Target, the ribonuclease VapC: MGIVIDTDILIDLLRNKEYAVSKIKGLEKNEELATTDINAFELYFGAYNSRDKEKNIASTKGLLKTMTLLHTQEESMETAGRIFAQRRAKGKMIEIRDLLIAAIALQNGCKLITNNRNHFEGIEGLSICDGYN

Starting design, a 63-residue minibinder: MKLSKFSRIALKLVYKEMIKKGGKDFFFAFFADDEEEADEAYKKAKKHDKEILEEIKKILDEE

Computed backbone of the complex, before any changes:
């Protein structure tokens, strides 16, 4: 069983925020730390567009090496389709990034830790851990 | 390990969403420390979008 770390928390880790470091160190004791190819892409996109590009790319690579990188698979796409249909039926829009991250976490039997619980509310089977606000 | 075709499709969709909705406020939330830096990052992303996407795919293929 693993825990997928959402991008907002990964950014705080890259910035060495004490509350993020403490939270993740606590989780690491009992959970396999993971993130997704979606989250990794978001970090690299931000890094490539930042002022200190080379530093931020290197920091991102270093962080991602400390955790399991989960990839989008065919089953992820099938799960994303189910989530999307369920959200449309309820009249609740969902961002593509939220949809895919949730689908990958579900496909891999992982919990998700995020500061944006409301984005993922109501997704069947998804265990959400609150971050640190 | 090479990115699967599903990963490539997913990244393209996320990328398009980021560019469309992101704007300056989106980049302010990432590495930017102020609004000017965020605006600079946004303009850079729009100018070099295909090149950035291909470079990131290379990094992810290596991991």

The site on VapC is mostly helical. It includes an aromatic stretch (Phe41, Tyr44, Phe45 and Tyr48), a patch around Ile11, Leu14 and Arg15, and the regions around Thr72 and Ile96. All structures and binding effects here are computed, not measured, and would need testing at the bench. Every mutation is in the binder, and each variant is compared with its parent, the best design up to that point.

What does lysine in place of Glu40, in the third helix, do?

Result: The mutation is predicted to be neutral and is not kept. Glu40 forms a salt bridge with the target's Arg51, whereas the positively charged lysine finds no steady partner. The binder's Lys21 also loses its salt bridge to the target's Glu95, so neither pairing appears essential.

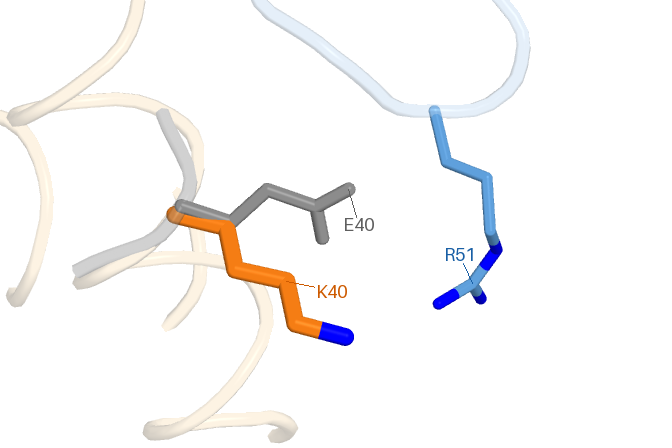
Lysine in place of Glu40 near target Arg51, with the old side chain gray, the new one orange and target residues blue. Throughout, dashed lines are the polar contacts of just the one model drawn; the text follows the consensus of the predictions, so the two can differ.

How does the design fare with lysine in place of Glu17 and histidine in place of Leu60?

Result: The modelled interface deteriorates sharply, and the variant cannot be placed reliably. In the parent, Glu17 hydrogen-bonds to the target backbone at Ile96 and Arg97, while Leu60 rests against the target's Phe41 and Tyr44. Lysine cannot accept those hydrogen bonds and histidine is more polar than leucine, so either could be responsible.

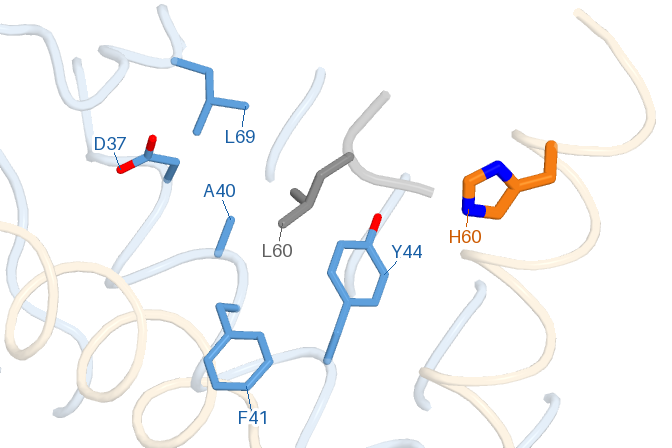
Histidine in place of Leu60, overlaid on the parent's pose near target Phe41 and Tyr44.

What about tyrosine in place of both Phe30 and Glu63, two loop residues?

Result: Predicted binding is about the same, so the parent stays. Tyr30 keeps the target's Ile11 and adds Thr7 and Glu42, but loses a backbone hydrogen bond to Arg15. Tyr63 trades a hydrogen bond with the target's Tyr44 for packing against Leu64 and Leu69. Gains and losses may cancel.

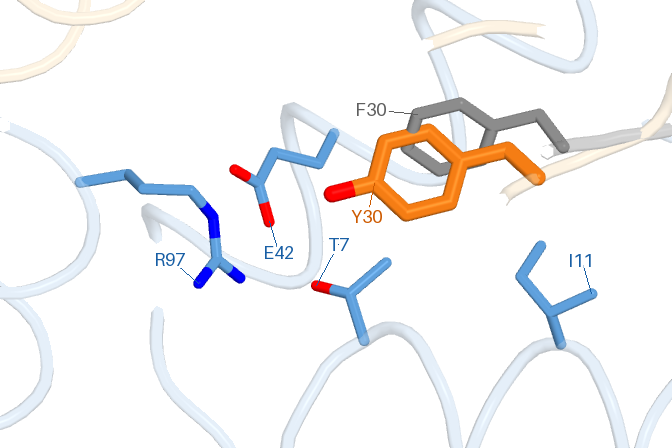
Tyrosine in place of Phe30, with target Thr7, Ile11, Glu42 and Arg97.

What follows from glutamine in place of Gly22 and serine in place of Ile52?

Result: The modelled interface improves, and both mutations are carried forward. At the end of the first helix, Gln22 hydrogen-bonds to the target's Glu95, where glycine had no steady contact. The smaller Ser52, in the fourth helix, lets go of the target's Phe45 but still touches Tyr48. The binder's Phe26 and Asp34 also gain contacts, and neither mutation can be credited alone.

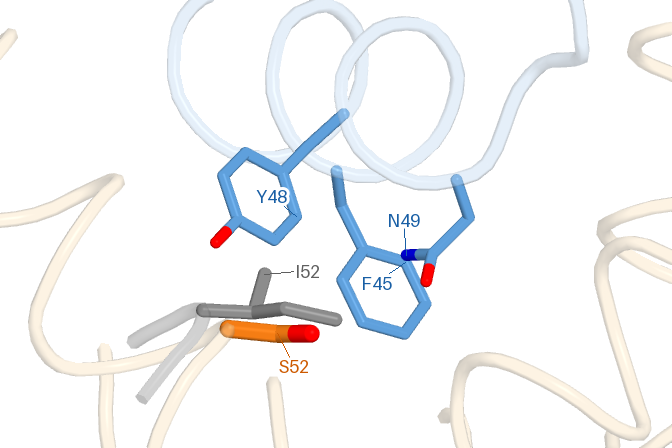
Serine in place of Ile52, with target Phe45, Tyr48 and Asn49.

And phenylalanine in place of Leu13, together with valine in place of Tyr15?

Result: This first-helix pair is predicted to be strongly deleterious, leaving no dependable binding pose. In the parent, Leu13 touches the target's Ile96, and Tyr15 lies against its Phe41 and Phe45. Phenylalanine may crowd the first spot, or valine may be too short for the second.

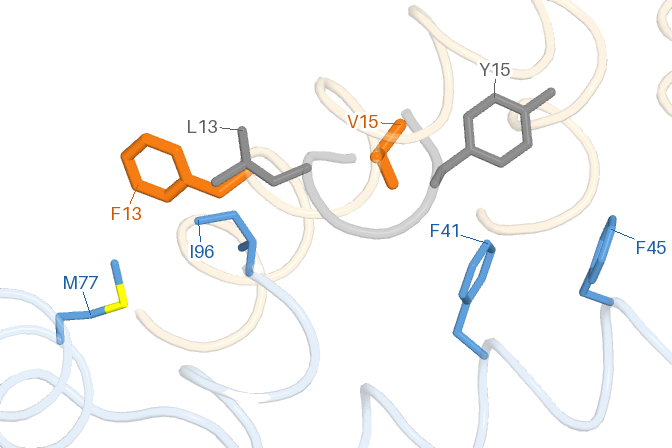
Phenylalanine in place of Leu13 and valine in place of Tyr15, with target Phe41, Phe45, Met77 and Ile96.

What is the effect of tryptophan in place of Phe30?

Result: It is expected to hurt binding and is dropped. In this parent, Phe30 nestles against the target's Ile11, Leu43, Gly46 and Ala47. Tryptophan keeps Ile11 and gains Asp8 and a backbone hydrogen bond to Arg15, but leaves the other residues. The larger ring probably fits this nonpolar surface less well.

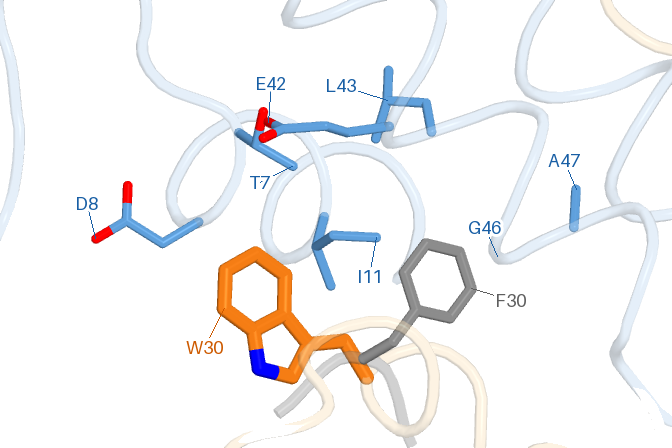
Tryptophan in place of Phe30, with target Asp8, Ile11, Leu43, Gly46 and Ala47.

How about methionine in place of Phe30, with leucine in place of Ile59?

Result: The pair is predicted to be beneficial and becomes the parent. Flexible Met30 retains the target's Ile11, Leu43 and Gly46, while Leu59, in the fourth helix, touches Tyr44 and Ile57 as isoleucine did. The binder's Phe31 now reaches the target's Ile11, Leu14 and Arg15, perhaps because its neighbor is slimmer, though the two mutations' effects cannot be separated. Gln22's hydrogen bond is lost, suggesting it is dispensable.

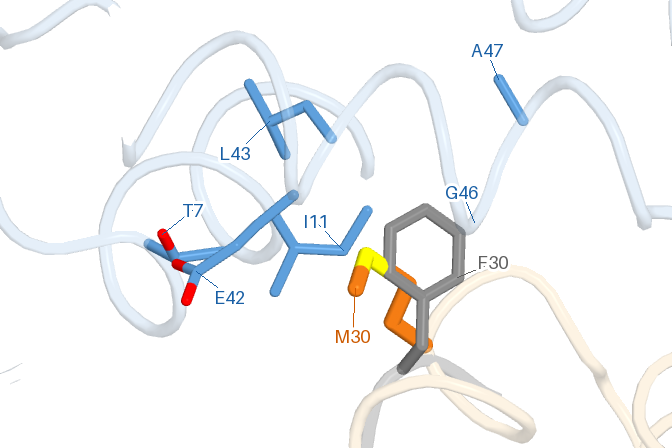
Methionine in place of Phe30, with target Ile11, Leu43, Gly46 and Ala47.

What happens with asparagine in place of Phe31 and tyrosine in place of Asp33?

Result: The modelled interface deteriorates badly, with no trustworthy placement of the binder. In the parent's loop, Phe31 covers a broad target patch including Ile11, Leu14, Gly46 and Ala47, and Asp33 forms a salt bridge with Arg15. The variant removes both the nonpolar ring and the negative charge, and either loss could matter.

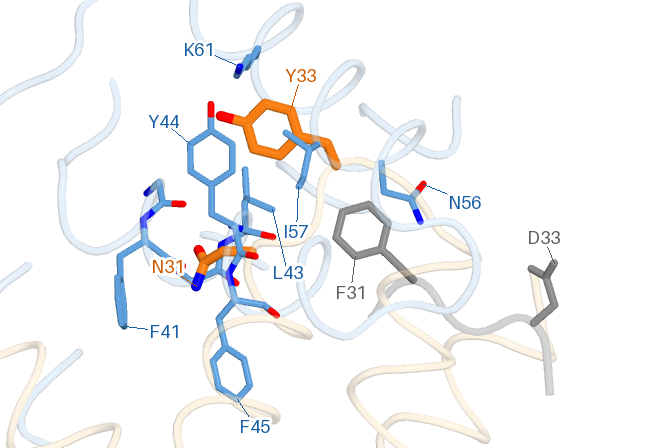
Asparagine in place of Phe31 and tyrosine in place of Asp33, overlaid on the parent's pose, with target residues Ala40 to Phe45, Asn56, Ile57 and Lys61.

What comes of arginine in place of Ala10 and leucine in place of Glu63?

Result: Together they are expected to hurt binding greatly, and the pose becomes uncertain. The parent's Ala10, in the first helix, sits against the target's Thr72 and Leu100, where a long, charged side chain may not fit. Glu63 hydrogen-bonds to the target's Tyr44, which leucine cannot do. This variant alone cannot assign the blame.

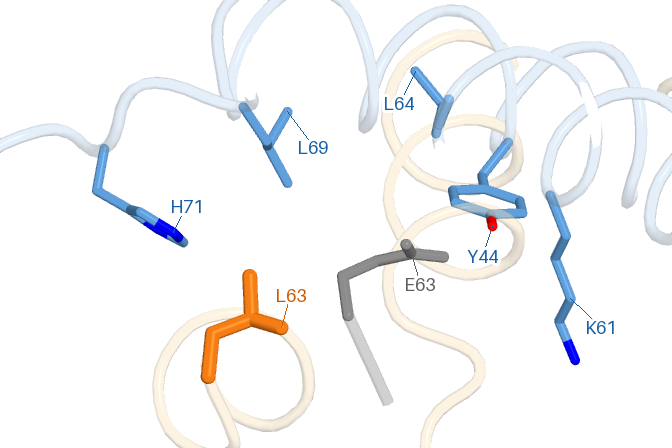
Leucine in place of Glu63, overlaid on the parent's pose near target Tyr44, Leu64 and Leu69.

What does serine in place of Tyr15 do?

Result: It is predicted to be highly deleterious. Tyrosine spans the target's Phe41 and Phe45, whereas serine reaches only Phe41. A large ring appears important here, which also fits the earlier variant carrying valine.

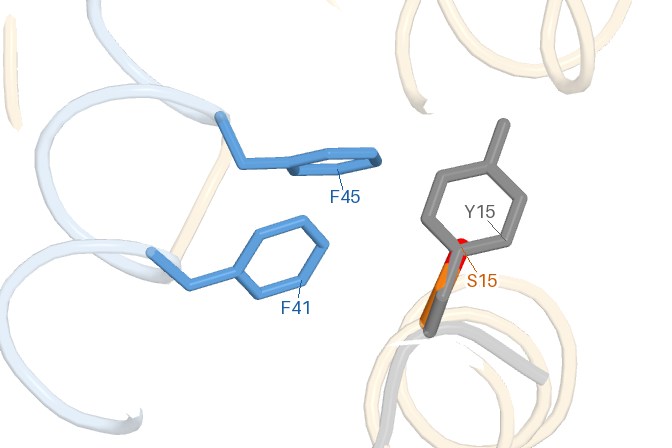
Serine in place of Tyr15, with target Phe41 and Phe45.

And serine in place of Phe27, in the second helix?

Result: The modelled interface deteriorates severely, and no convincing pose emerges. The parent's Phe27 lies against the target's Glu42, Phe45 and Arg97. A small polar side chain probably leaves that surface uncovered.

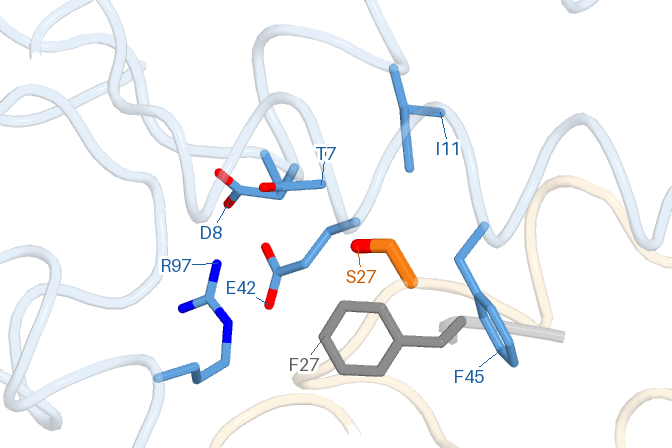
Serine in place of Phe27, with target Glu42, Phe45 and Arg97.

How does leucine in place of Phe6 fare?

Result: A large loss of binding is predicted, with no reliable pose. Early in the first helix, Phe6 lies across the target's Thr72, Gln73, Glu74 and Met77. Leucine is also hydrophobic, so the ring's breadth or flatness seems to be what counts.

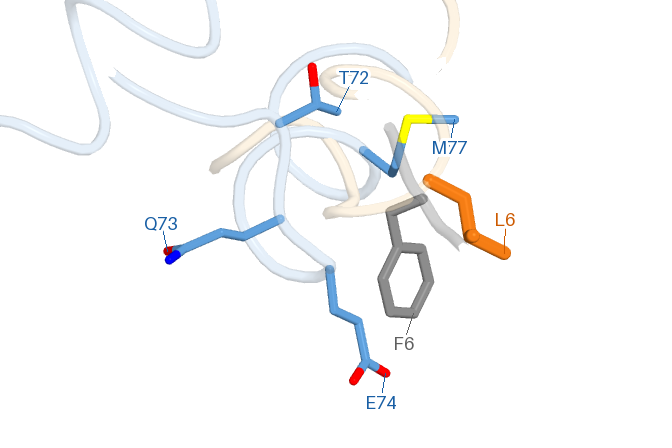
Leucine in place of Phe6, overlaid on the parent's pose near target Thr72, Gln73, Glu74 and Met77.

What about leucine in place of Ile56, in the fourth helix?

Result: The mutation is expected to hurt considerably, leaving the binder's placement in doubt. Ile56 sits among the target's Phe41, Tyr44, Phe45 and Tyr48. Leucine is the same size but branches farther from the backbone, so this aromatic cluster may demand a precise shape.

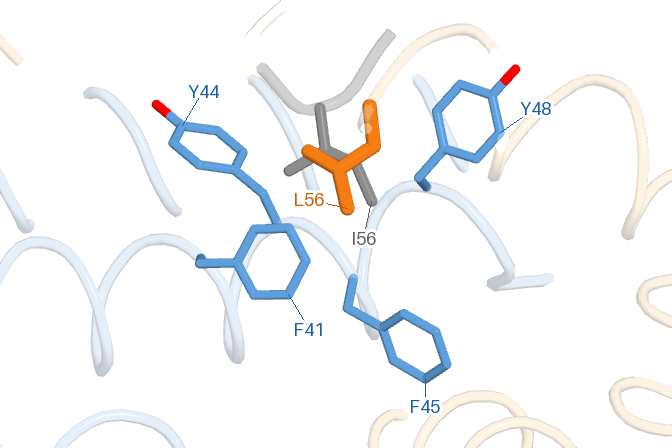
Leucine in place of Ile56, overlaid on the parent's pose near target Phe41, Tyr44, Phe45 and Tyr48.

What changes with tryptophan in place of Leu59?

Result: It is predicted to be strongly deleterious, and the complex cannot be modelled with confidence. Both isoleucine and leucine fit here against the target's Tyr44 and Ile57. Tryptophan is probably too bulky.

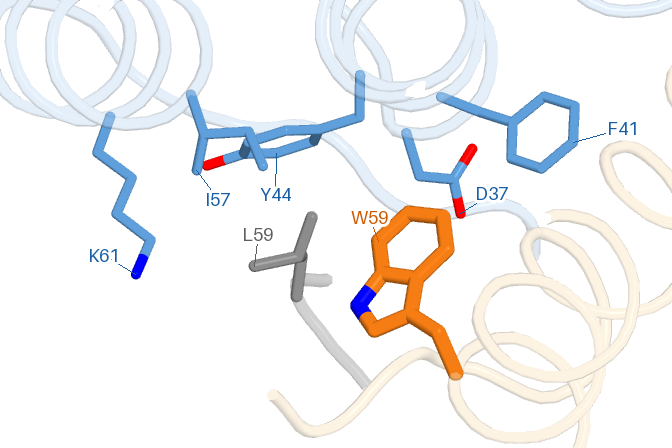
Tryptophan in place of Leu59, overlaid on the parent's pose near target Tyr44, Ile57 and Lys61.

What is the effect of glutamine in place of Glu37 and phenylalanine in place of Glu55?

Result: The modelled interface deteriorates markedly. Gln37, in the third helix, still touches the target's Arg51 but loses the salt bridge, while Phe55, in the fourth, meets Tyr48 as glutamate did. The binder's Ala45 also loses its contacts with the target's Phe45 and Asn49. These shifts may contribute, but do not clearly explain so large a drop.

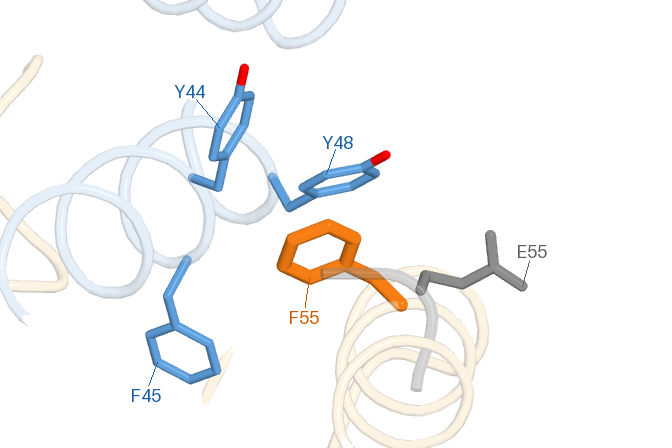
Phenylalanine in place of Glu55, with target Tyr44, Phe45 and Tyr48.

And isoleucine in place of Met18, in the first helix?

Result: This mutation is expected to help and is kept. Methionine touches the target's Phe41, Glu42 and Phe45, and isoleucine only Phe45. The contacts do not explain the gain, though a more rigid side chain may be easier to settle against that ring.

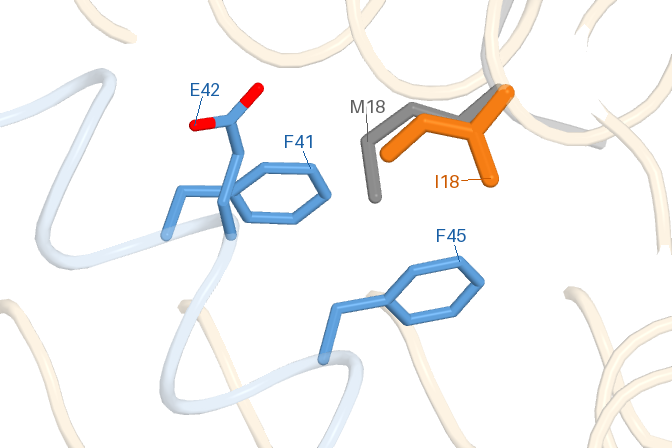
Isoleucine in place of Met18, with target Phe41, Glu42 and Phe45.

What does glutamate in place of Lys47, in the third helix, do?

Result: The charge reversal is predicted to be neutral and is not adopted. Neither side chain makes steady contact with the target, which probably accounts for the indifference.

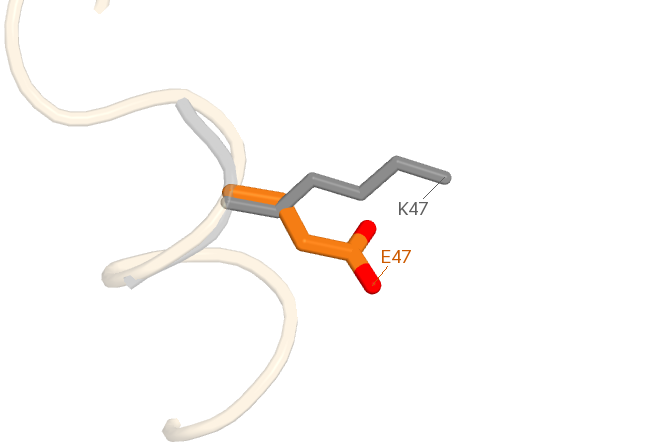
Glutamate in place of Lys47, with no target residue near enough to draw.

What happens with leucine in place of Glu63 on its own?

Result: The modelled interface improves, and the mutation is retained. Leucine gives up the hydrogen bond to the target's Tyr44 but keeps packing against Tyr44, Leu64 and Leu69 and adds Lys65. A nonpolar side chain plausibly suits this largely hydrophobic patch. That points to Arg10 as the trouble in the earlier pairing, although the parent has since changed at position 18.

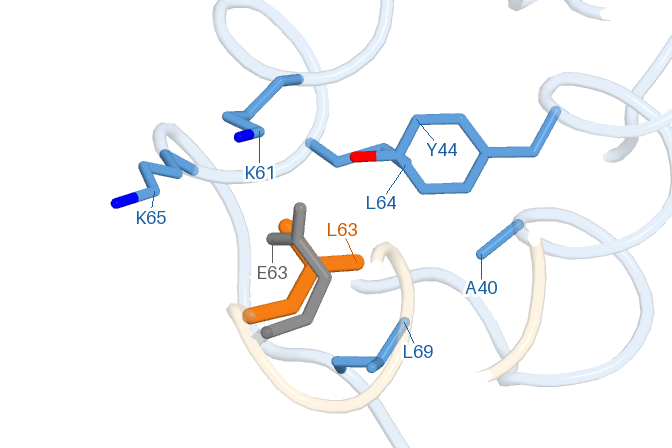
Leucine in place of Glu63, with target Tyr44, Leu64, Lys65 and Leu69.

The best design overall carries Ile18, Gln22, Met30, Ser52, Leu59 and Leu63. It has a confidently modelled interface and is predicted to bind far better than the starting design.

Final design: MKLSKFSRIALKLVYKEIIKKQGKDFFFAMFADDEEEADEAYKKAKKHDKESLEEIKKLLDEL

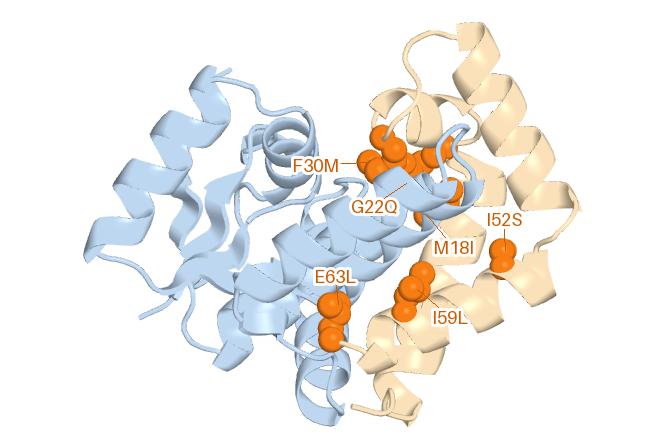
The final complex, with the target pale blue, the binder pale orange and side chains that differ from the start shown as orange spheres.

For this target, the predictions favor well-fitted hydrophobic cover of Phe41, Tyr44, Phe45 and Tyr48. On the binder, that means aromatic rings at 15 and 27, isoleucine at 18 and 56, and a medium aliphatic side chain at 59. Binder Phe6 suits the target's Thr72 to Met77 region, and Leu63 the patch around Leu64 and Leu69. Evidence from paired mutations, which is less certain, supports methionine at 30, a small residue at 10, and keeping Glu17, Phe31, Asp33, Glu37 and Leu60.

The predictions argue against shrinking the binder's rings at 6, 15 and 27, putting tryptophan at 30 or 59, or using leucine at 56. Charge at binder positions 40 and 47 appears to matter little.